The surface this antibody Fv covers on its target, a bacterial short chain dehydrogenase, spans one face of a helix, a neighboring strand and the loop that follows it. All structures and binding outcomes here are computational estimates, and none has been measured.

Target sequence: MKLKDKVAVITGSSKGIGAGIAKEYAKEGAKVVVNYASSKESADRVVAEITRNGGTAIAVQADISKIADIKRLFEEVNKAYGKLDILVNNASVWRYEMLAD

Starting antibody: VH: EVQLVESGGGLVQPGGSLRLSCATSGYTISDYDHHWMRQAPGKGLEWVAGIRTSSGGTSYADSVKGRFTISVDKSKNTLYLQMNSLRAEDTAVYYCARVIPPGGIVIREDIPVWGQGTLVTVSS VL: DIQMTQSPSSLSASVGDRVTITCRASQDIGYLLNWYQQKPGKAPKLLIYYLFLLASGVPSRFSGSGSGTDYTLTISSLQPEDFATYYCQQIKDLPLTFGAGTKVEIK

In silico complex, binder last:
């Protein structure tokens, strides 16, 4: 288990690539936070799949474009798991690019 | 342990050139963005250039564009800043830094780390 | 470009005081703001990343907050080792930009 006892938040992880990352991290022993903005049912299904397979996860609603939501997300992670080790910026609301040409 | 060590600073005349090096150790260089920042004596911090080591993409501050080139030699775990056509206003301590790219994976132990800096003085 | 307006430029305080330092961003940067501490002759040291998260080894007396485009670094009980210059940095867009700095002097 490569991520044993690590606490990970994956933003935008109720579906798609984010959900896949959350499930894989939990399989590797991480305690996972599934973040969603509006798709609670999808987030709950990801958490249920993780816990059914012996993993640890919770779902937390937060719109990561809003400072108050990000603050609450980090507070909920600390309340649930006591730390934050890994943040996966999957639902990025920002990116800058460095051009390869 | 993560280390970044700058070298290659010194005294140079206006119009001259220098190449700065940033030797890195303790991490996988391609997992991060790398930047050069500078600080003129008694002044604040200024971003100079950045490279996304994974793709080789680069970006430059307007004040150095066309004169400075950032590069990486992954086999030597070393970043470079080639500085050409140097001006008095380029006088500064130059720092290299490792940062996690936006939209990437942020690991608490791998937060932004800066080197100790190397002084470049551009003077007649 | 995103400008970071930092205030005050300097302040003096006594050990034990609560100190606040403010940065204002010229555009919405969300939580994409770092705080650095720099002591004379040394490289900047990261204190806070992503507005709220303490860097490893940073004492809990340091905290970050923000509302709209206004951001604050707080030192809840100033210690002698906190004499330094503090910088905010936005990390949303290139060019990455810093506040002009706040020099904190211990009385």
């Amino acid at each position: 288990m490569k991520l044993k006892d690590k606490v990970a938040v994956i933003t935008g992880s109720s579906k798609g690539i984010g959900a896949g990352i959350a499930k894989e991290y939990a399989k590797e022993g991480a305690k996972v936070v599934v973040n969603y903005a509006s798709s609670k049912e999808s987030a709950d299904r990801v958490v249920a799949e993780i816990t059914r397979n012996g993993g640890t996860a919770i779902a937390v609603q937060a719109d990561i474009s809003k400072i108050a939501d990000i603050k609450r997300l980090f507070e909920e992670v600390n309340k649930a798991y006591g730390k934050l080790d890994i943040l996966v910026n999957n639902a990025s609301v920002w990116r800058y690019e460095m051009l390869a040409d | 342990e993560v280390q970044l060590v700058e070298s290659g600073g010194g005294l140079v005349q206006p119009g001259g050139s220098l190449r700065l090096s940033c030797a890195t150790s303790g991490y996988t260089i391609s997992d991060y963005d790398h930047h050069w920042m500078r600080q003129a004596p008694g002044k604040g911090l200024e971003w100079v250039a950045g490279i996304r080591t994974s793709s080789g993409g680069t970006s430059y501050a307007d004040s150095v564009k066309g004169r400075f080139t950032i590069s990486v030699d992954k086999s030597k775990n070393t970043l470079y800043l080639q500085m050409n056509s140097l001006r008095a206003e380029d006088t500064a301590v130059y720092y290299c830094a490792r940062v996690i790219p936006p939209g990437g994976i942020v690991i608490r132990e791998d937060i932004p780390v800066w080197g100790q800096g190397t002084l470049v003085t551009v003077s007649s | 470009d995103i400008q970071m307006t930092q205030s005050p430029s300097s302040l003096s305080a006594s050990v034990g005081d609560r100190v606040t330092i403010t940065c204002r961003a010229s555009q919405d940067i969300g939580y994409l703001l770092n705080w650095y501490q720099q002591k004379p002759g040394k490289a900047p040291k990261l204190l806070i990343y992503y507005l709220f998260l303490l860097a490893s080894g940073v004492p809990s007396r340091f905290s970050g907050s923000g509302s709209g485009t206004d951001y604050t670094l707080t030192i809840s009980s100033l210690q002698p080792e906190d004499f330094a210059t503090y910088y905010c940095q936005q990390i949303k867009d290139l060019p990455l930009t810093f506040g002009a700095g706040t020099k904190v002097e211990i009385k």

Numbering runs sequentially along each chain. Antibody residues are marked heavy or light, and unmarked residues belong to the target. Each candidate is compared with the parent, the best design so far.

What happens with heavy V106F and light Y31I? Heavy V106 forms a backbone hydrogen bond with L87, and light Y31 rests on I70. Predicted binding is about the same, so the parent stays. The backbone bond survives, and the isoleucine reaches I67, I70 and W94. Losses elsewhere, including the bond from light Y50 to N89, may offset that added hydrophobic contact.

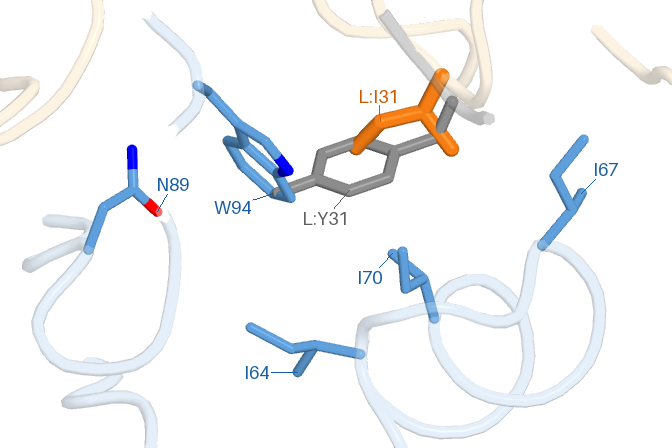
Light Y31I is shown near I67, I70 and W94, with the old side chain gray, the new one orange and the target's residues blue. Here and below, any dashes link polar atoms that lie close in one sampled model; the text goes by what most predictions agree on, which may be fewer bonds.

How do heavy I107N and light L51R fare? Heavy I107 grazes D85 and I86, while light L51 lies against I67. The candidate is predicted to bind far worse and is dropped. It has no reliable pose, though a charge beside hydrophobic I67 is a plausible problem.

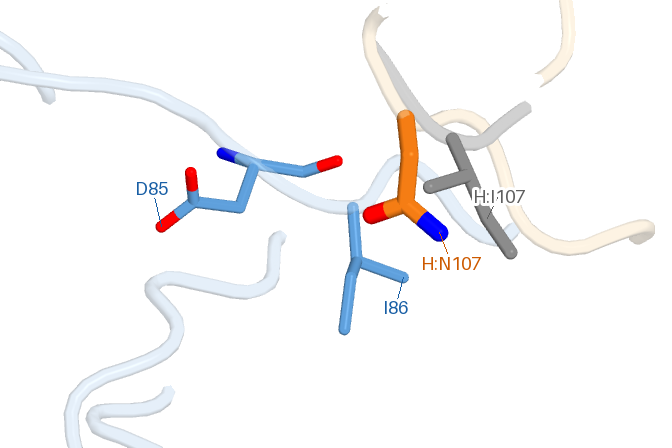
Heavy I107N is shown with D85 and I86.

What about light F52A with light L53I? Light F52 covers I67, I70, K71 and F74 on the helix, and light L53 meets F74 and L84. The pair is computed to be unfavorable. The alanine only brushes F74, and the isoleucine keeps just L84, so the likely cost is exposing a greasy helix face.

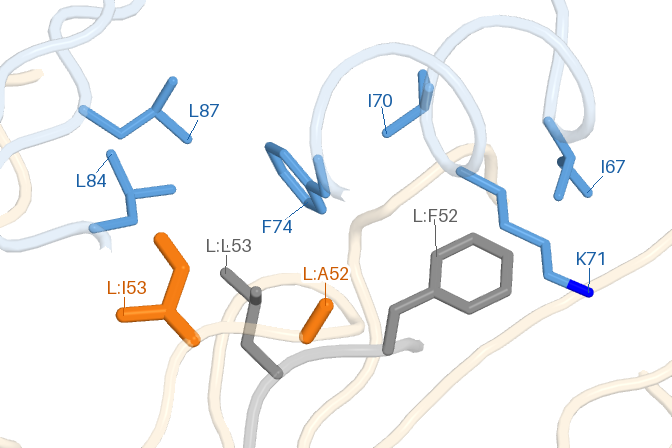
Light F52A and light L53I are shown with I67, I70, K71, F74 and L84.

What follows from heavy T58L and light L51W? Heavy T58 pairs its backbone with L99, and light L51 contacts I67. Predicted binding is far worse, and no dependable pose emerges. Light L51 may tolerate bulk as poorly as charge, but neither replacement is tested alone.

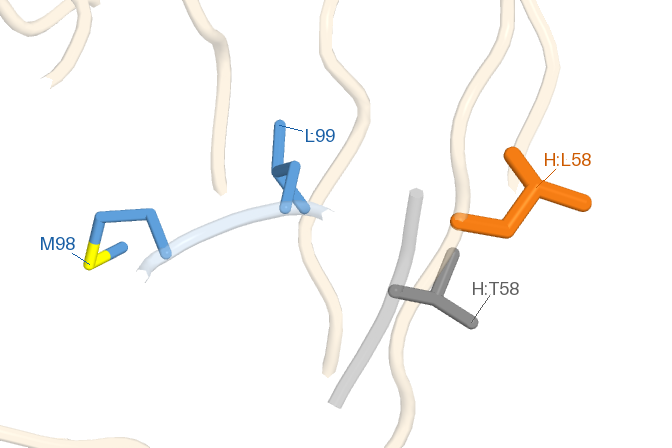
Heavy T58L is shown beside M98 and L99.

How does the interface respond to heavy R52S and heavy G103Y? The arginine leans on M98, while the glycine skims N89, W94 and R95. This candidate is predicted to bind better and becomes the parent. In a shifted pose, the tyrosine meets N90 and V93, and the serine meets Y96. Heavy D33 now hydrogen-bonds to Y96, and heavy H35 contacts W94. Together the changes seem to seat the target's aromatic loop more snugly.

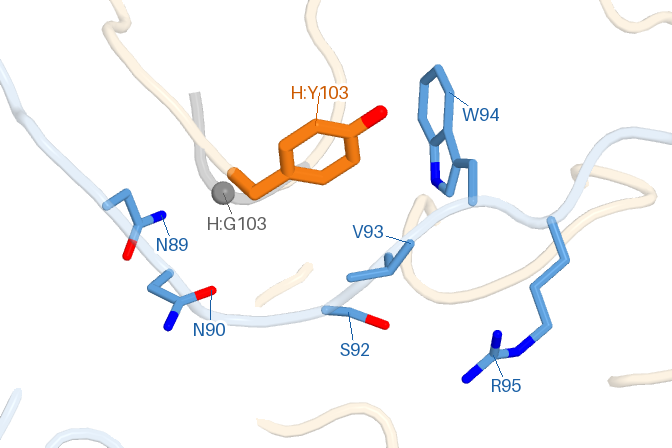
Heavy G103Y is shown among N89, N90, V93, W94 and R95.

What do heavy S52R and heavy G104S do? Heavy S52 touches Y96, and heavy G104 bonds to the backbone of N89. They are computed to be unfavorable. The pose moves, the arginine returns to M98, and both the N89 backbone bond and the packing of heavy H35 on W94 disappear. Either change could be unsettling the loop.

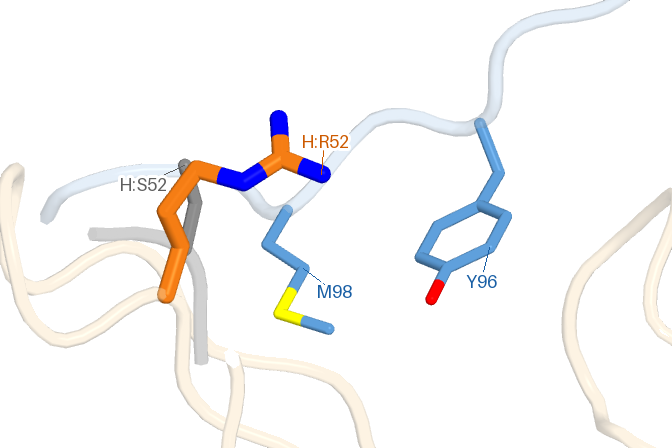
Heavy S52R is shown with Y96 and M98.

Where do heavy D33A and heavy S55I lead? Heavy D33 lies against Y96 and hydrogen-bonds to it, while heavy S55 hardly reaches M98. The candidate is predicted to bind worse. Neither new residue holds a steady contact, and heavy H35 also loses its bond to Y96, probably leaving the tyrosine's hydroxyl short of partners.

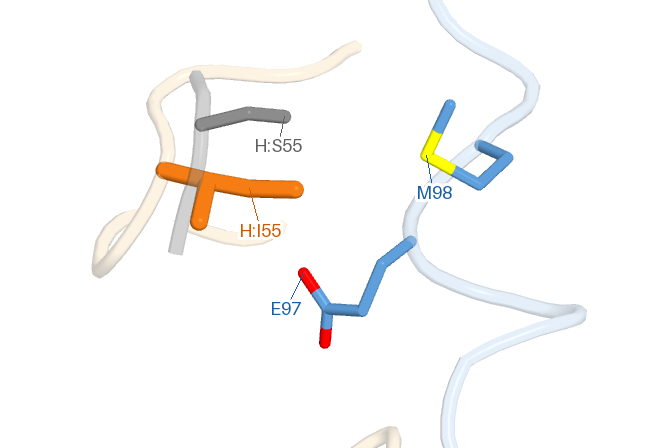
Heavy S55I is shown near E97 and M98.

What is the effect of light Y31D and light D93G? Light Y31 contacts I70 and A91 and bonds to N89, whereas light D93 only skirts S92, V93 and W94. The pair is computed to be strongly unfavorable, with no trustworthy pose. Since isoleucine was tolerated at light 31, a carboxylate on this hydrophobic patch is a reasonable suspect, though the glycine could also loosen its loop.

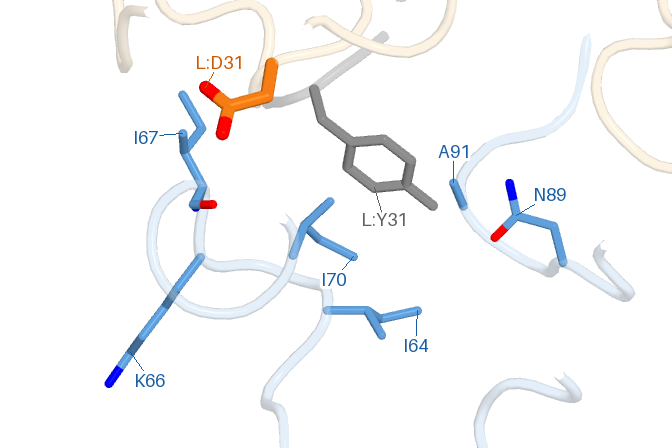
Light Y31D is overlaid on the parent's pose, near I64, I67, I70, N89 and A91.

How do heavy R108H and heavy P112S compare with the parent? Heavy R108 rests on D85 and pairs with its backbone, and heavy P112 has no lasting target contact. Predicted binding is better, and both changes carry forward. The histidine keeps the same contacts and the serine adds none, so the contacts do not explain the gain.

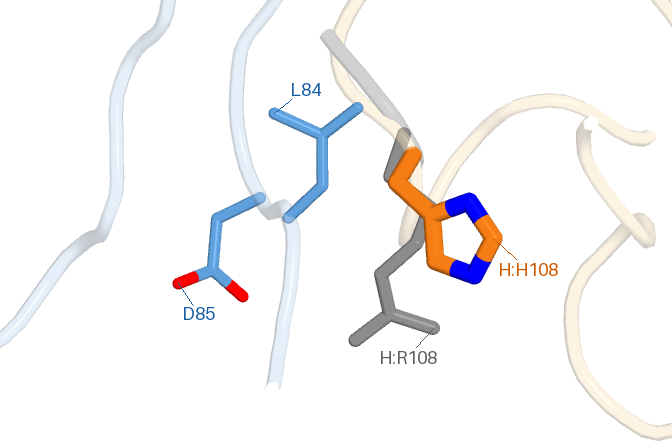
Heavy R108H is shown beside L84 and D85.

What comes of heavy G50Q and light G30P? These glycines lightly touch Y96 and I67, respectively. The candidate is predicted to bind far worse. The glutamine presses on Y96 and the proline on S65, but the pose shifts and heavy G104 loses its backbone bond to N89. The added atoms may push the partners out of alignment.

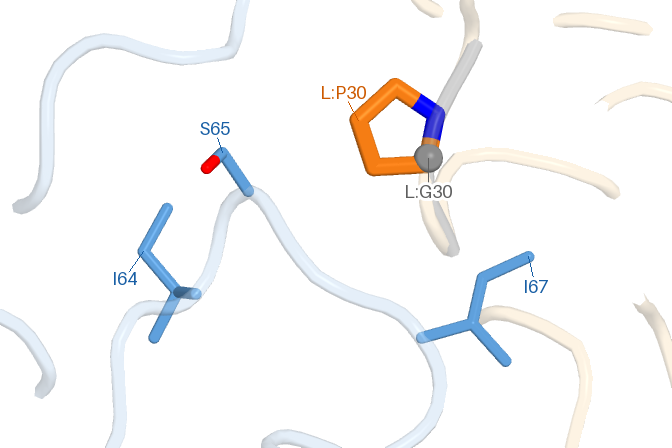
Light G30P is shown with I64, S65 and I67.

What if the changes are heavy G57R and light G30T? Heavy G57 sits loosely by Y96, E97 and M98, and light G30 by I67. The result is computed to be unfavorable. The arginine finds no steady partner, and the threonine meets S65, as the proline did. Light 30 may be best left without a side chain, although it never changes alone.

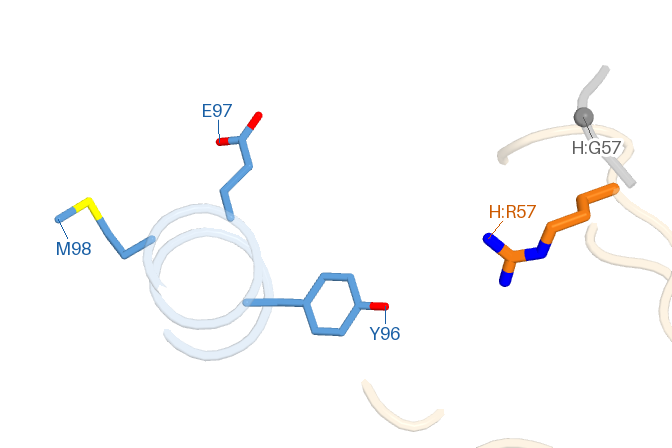
Heavy G57R is shown near Y96, E97 and M98.

What happens with heavy D33N and heavy I51V? The aspartate bonds to Y96 and lies against it, while the isoleucine just brushes it. Predicted binding is worse. The asparagine contacts M98 instead, and the valine grazes M98. As with alanine at heavy 33, the Y96 bond goes, suggesting that a carboxylate is the better acceptor for that hydroxyl.

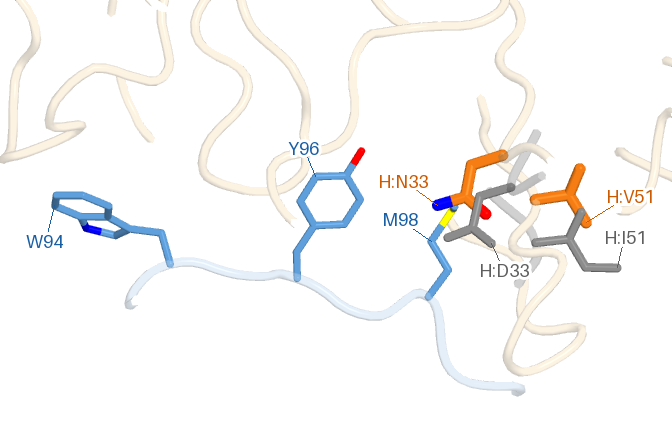
Heavy D33N and heavy I51V are shown with W94, Y96 and M98.

How do heavy E109D and heavy I111T fare? Heavy E109 has only a glancing contact with K6, and heavy I111 has no stable one. The pair is computed to be favorable, making this the new parent. Neither new residue steadily touches the target, so the contacts offer no explanation. An effect on the shape of heavy CDR3 is possible.

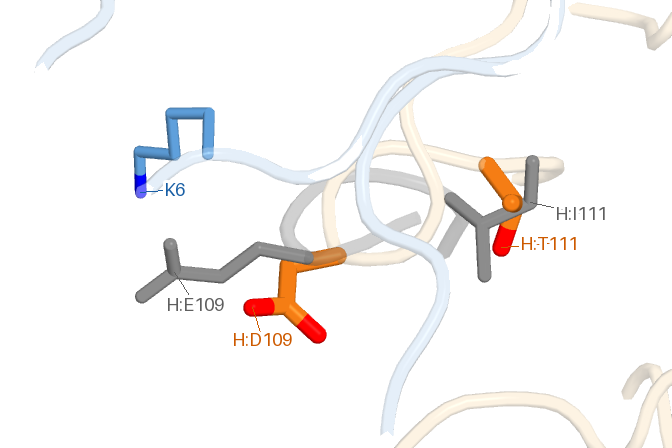
Heavy E109D and heavy I111T are shown with K6.

What about heavy S52Y and light L96I? Heavy S52 contacts Y96, and light L96 contacts W94. This candidate is predicted to bind worse. Both new side chains meet Y96 in an altered pose, while heavy D33 loses its bond to Y96, heavy H35 leaves W94, and heavy T58 loses its backbone bond to E97. Like arginine, tyrosine may be too large for heavy 52.

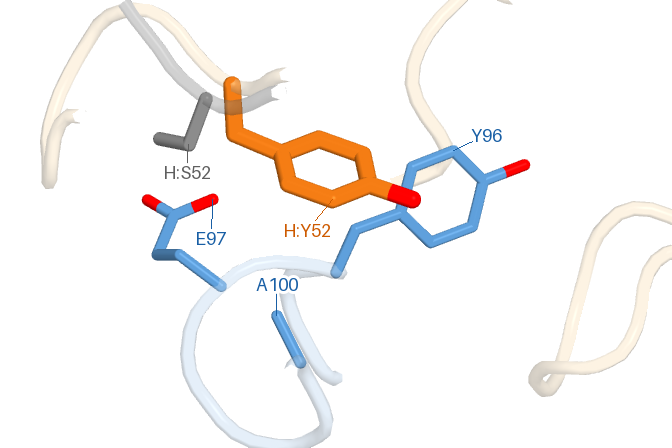
Heavy S52Y is shown near Y96, E97 and A100.

What do heavy G57E and light K92I bring? Heavy G57 skims the stretch from Y96 to M98, and light K92 makes a hydrogen bond to S92 involving backbone. Predicted binding is essentially unchanged, and the parent is kept. The pose shifts so that the glutamate meets M98, while the isoleucine contacts W94 and R95 and pairs with the R95 backbone. These gains appear to balance losses that include the bond from heavy D33 to Y96.

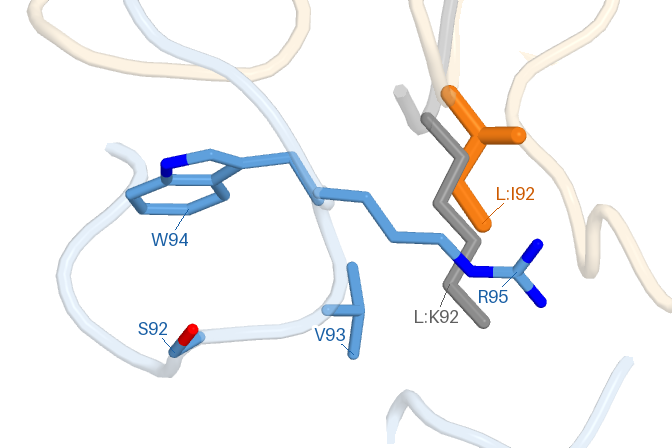
Light K92I is shown with S92, V93, W94 and R95.

What follows from light L32A and light L94P? Light L32 lies on A91, and light L94 touches both W94 and Y96. The changes are computed to be highly unfavorable. The alanine loses contact, and the proline keeps only W94. Heavy H35 and heavy V99 also leave W94, and heavy S59 leaves Y96, so the leucines probably support a pocket shared by both chains.

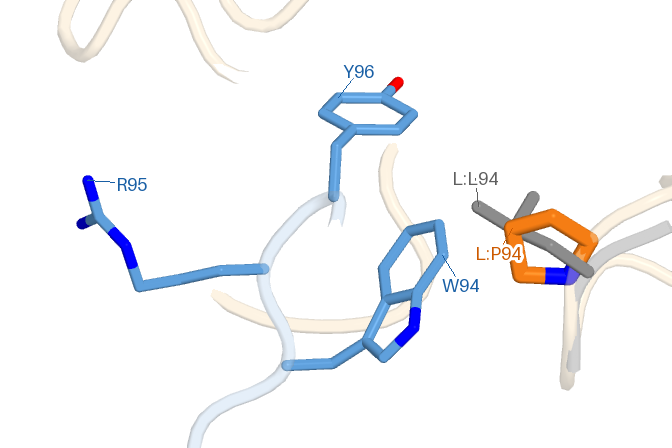
Light L94P is shown beside W94, R95 and Y96.

Where do heavy G57I and heavy P102K lead? Heavy G57 is barely in contact with Y96, E97 and M98. Heavy P102 bonds to the backbones of A91 and S92 and rests against S92 and W94. The candidate is predicted to bind worse. The pose moves, the isoleucine has no steady contact, and the lysine merely grazes N89. Losing the proline's close fit is a likely cause.

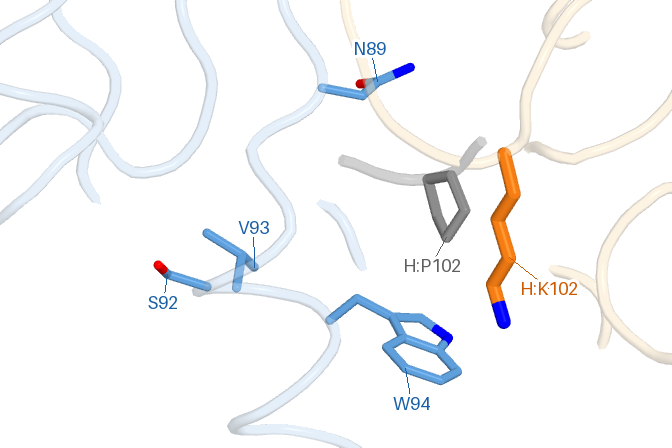
Heavy P102K is shown with N89, S92, V93 and W94.

What is the effect of heavy P102S and light I91M? Heavy P102 holds A91, S92 and W94, and light I91 has a backbone-mediated bond to W94. Predicted binding is worse. The methionine keeps that bond, and the serine bonds to N89, S92 and W94. However, the backbone pairing with A91 goes, and heavy P101 leaves W94. Proline's rigidity may matter more here than new polar contacts.

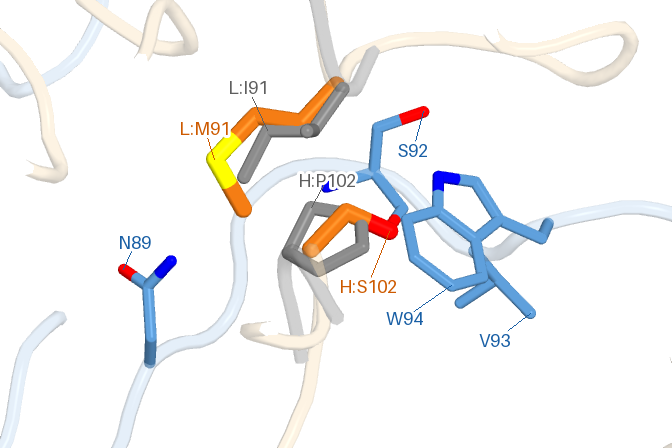
Heavy P102S and light I91M are shown with N89, S92, V93 and W94.

The best design overall carries heavy R52S, G103Y, R108H, E109D, I111T and P112S, with the light chain unchanged. It is predicted to bind far better than the start, with a confidently modelled interface.

Best design: VH: EVQLVESGGGLVQPGGSLRLSCATSGYTISDYDHHWMRQAPGKGLEWVAGISTSSGGTSYADSVKGRFTISVDKSKNTLYLQMNSLRAEDTAVYYCARVIPPYGIVIHDDTSVWGQGTLVTVSS VL: DIQMTQSPSSLSASVGDRVTITCRASQDIGYLLNWYQQKPGKAPKLLIYYLFLLASGVPSRFSGSGSGTDYTLTISSLQPEDFATYYCQQIKDLPLTFGAGTKVEIK

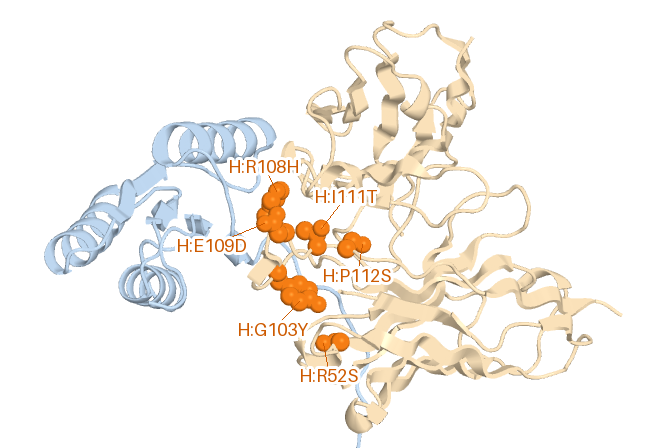
The final complex shows the target in pale blue and the antibody in pale orange, with side chains that differ from the start as orange spheres.

What does this target want from a binder? On the helix, the predictions favor hydrophobic cover for I67, I70 and F74, with an aromatic ring at light 52, leucines at light 51 and 53, and tyrosine or isoleucine at light 31. Along the strand, they favor backbone pairing of heavy G104, V106 and H108 with N89, L87 and D85. Around W94 and Y96, they favor proline at heavy 102, tyrosine at heavy 103, a small residue at heavy 52, aspartate and histidine at heavy 33 and 35, and leucines at light 32, 94 and 96.

Because the changes come in pairs, these preferences are inferences. The predictions argue against placing charges on the helix's hydrophobic patch, trimming the side chains that cover it, crowding Y96, or replacing the glycines at heavy 50, heavy 104 and light 30.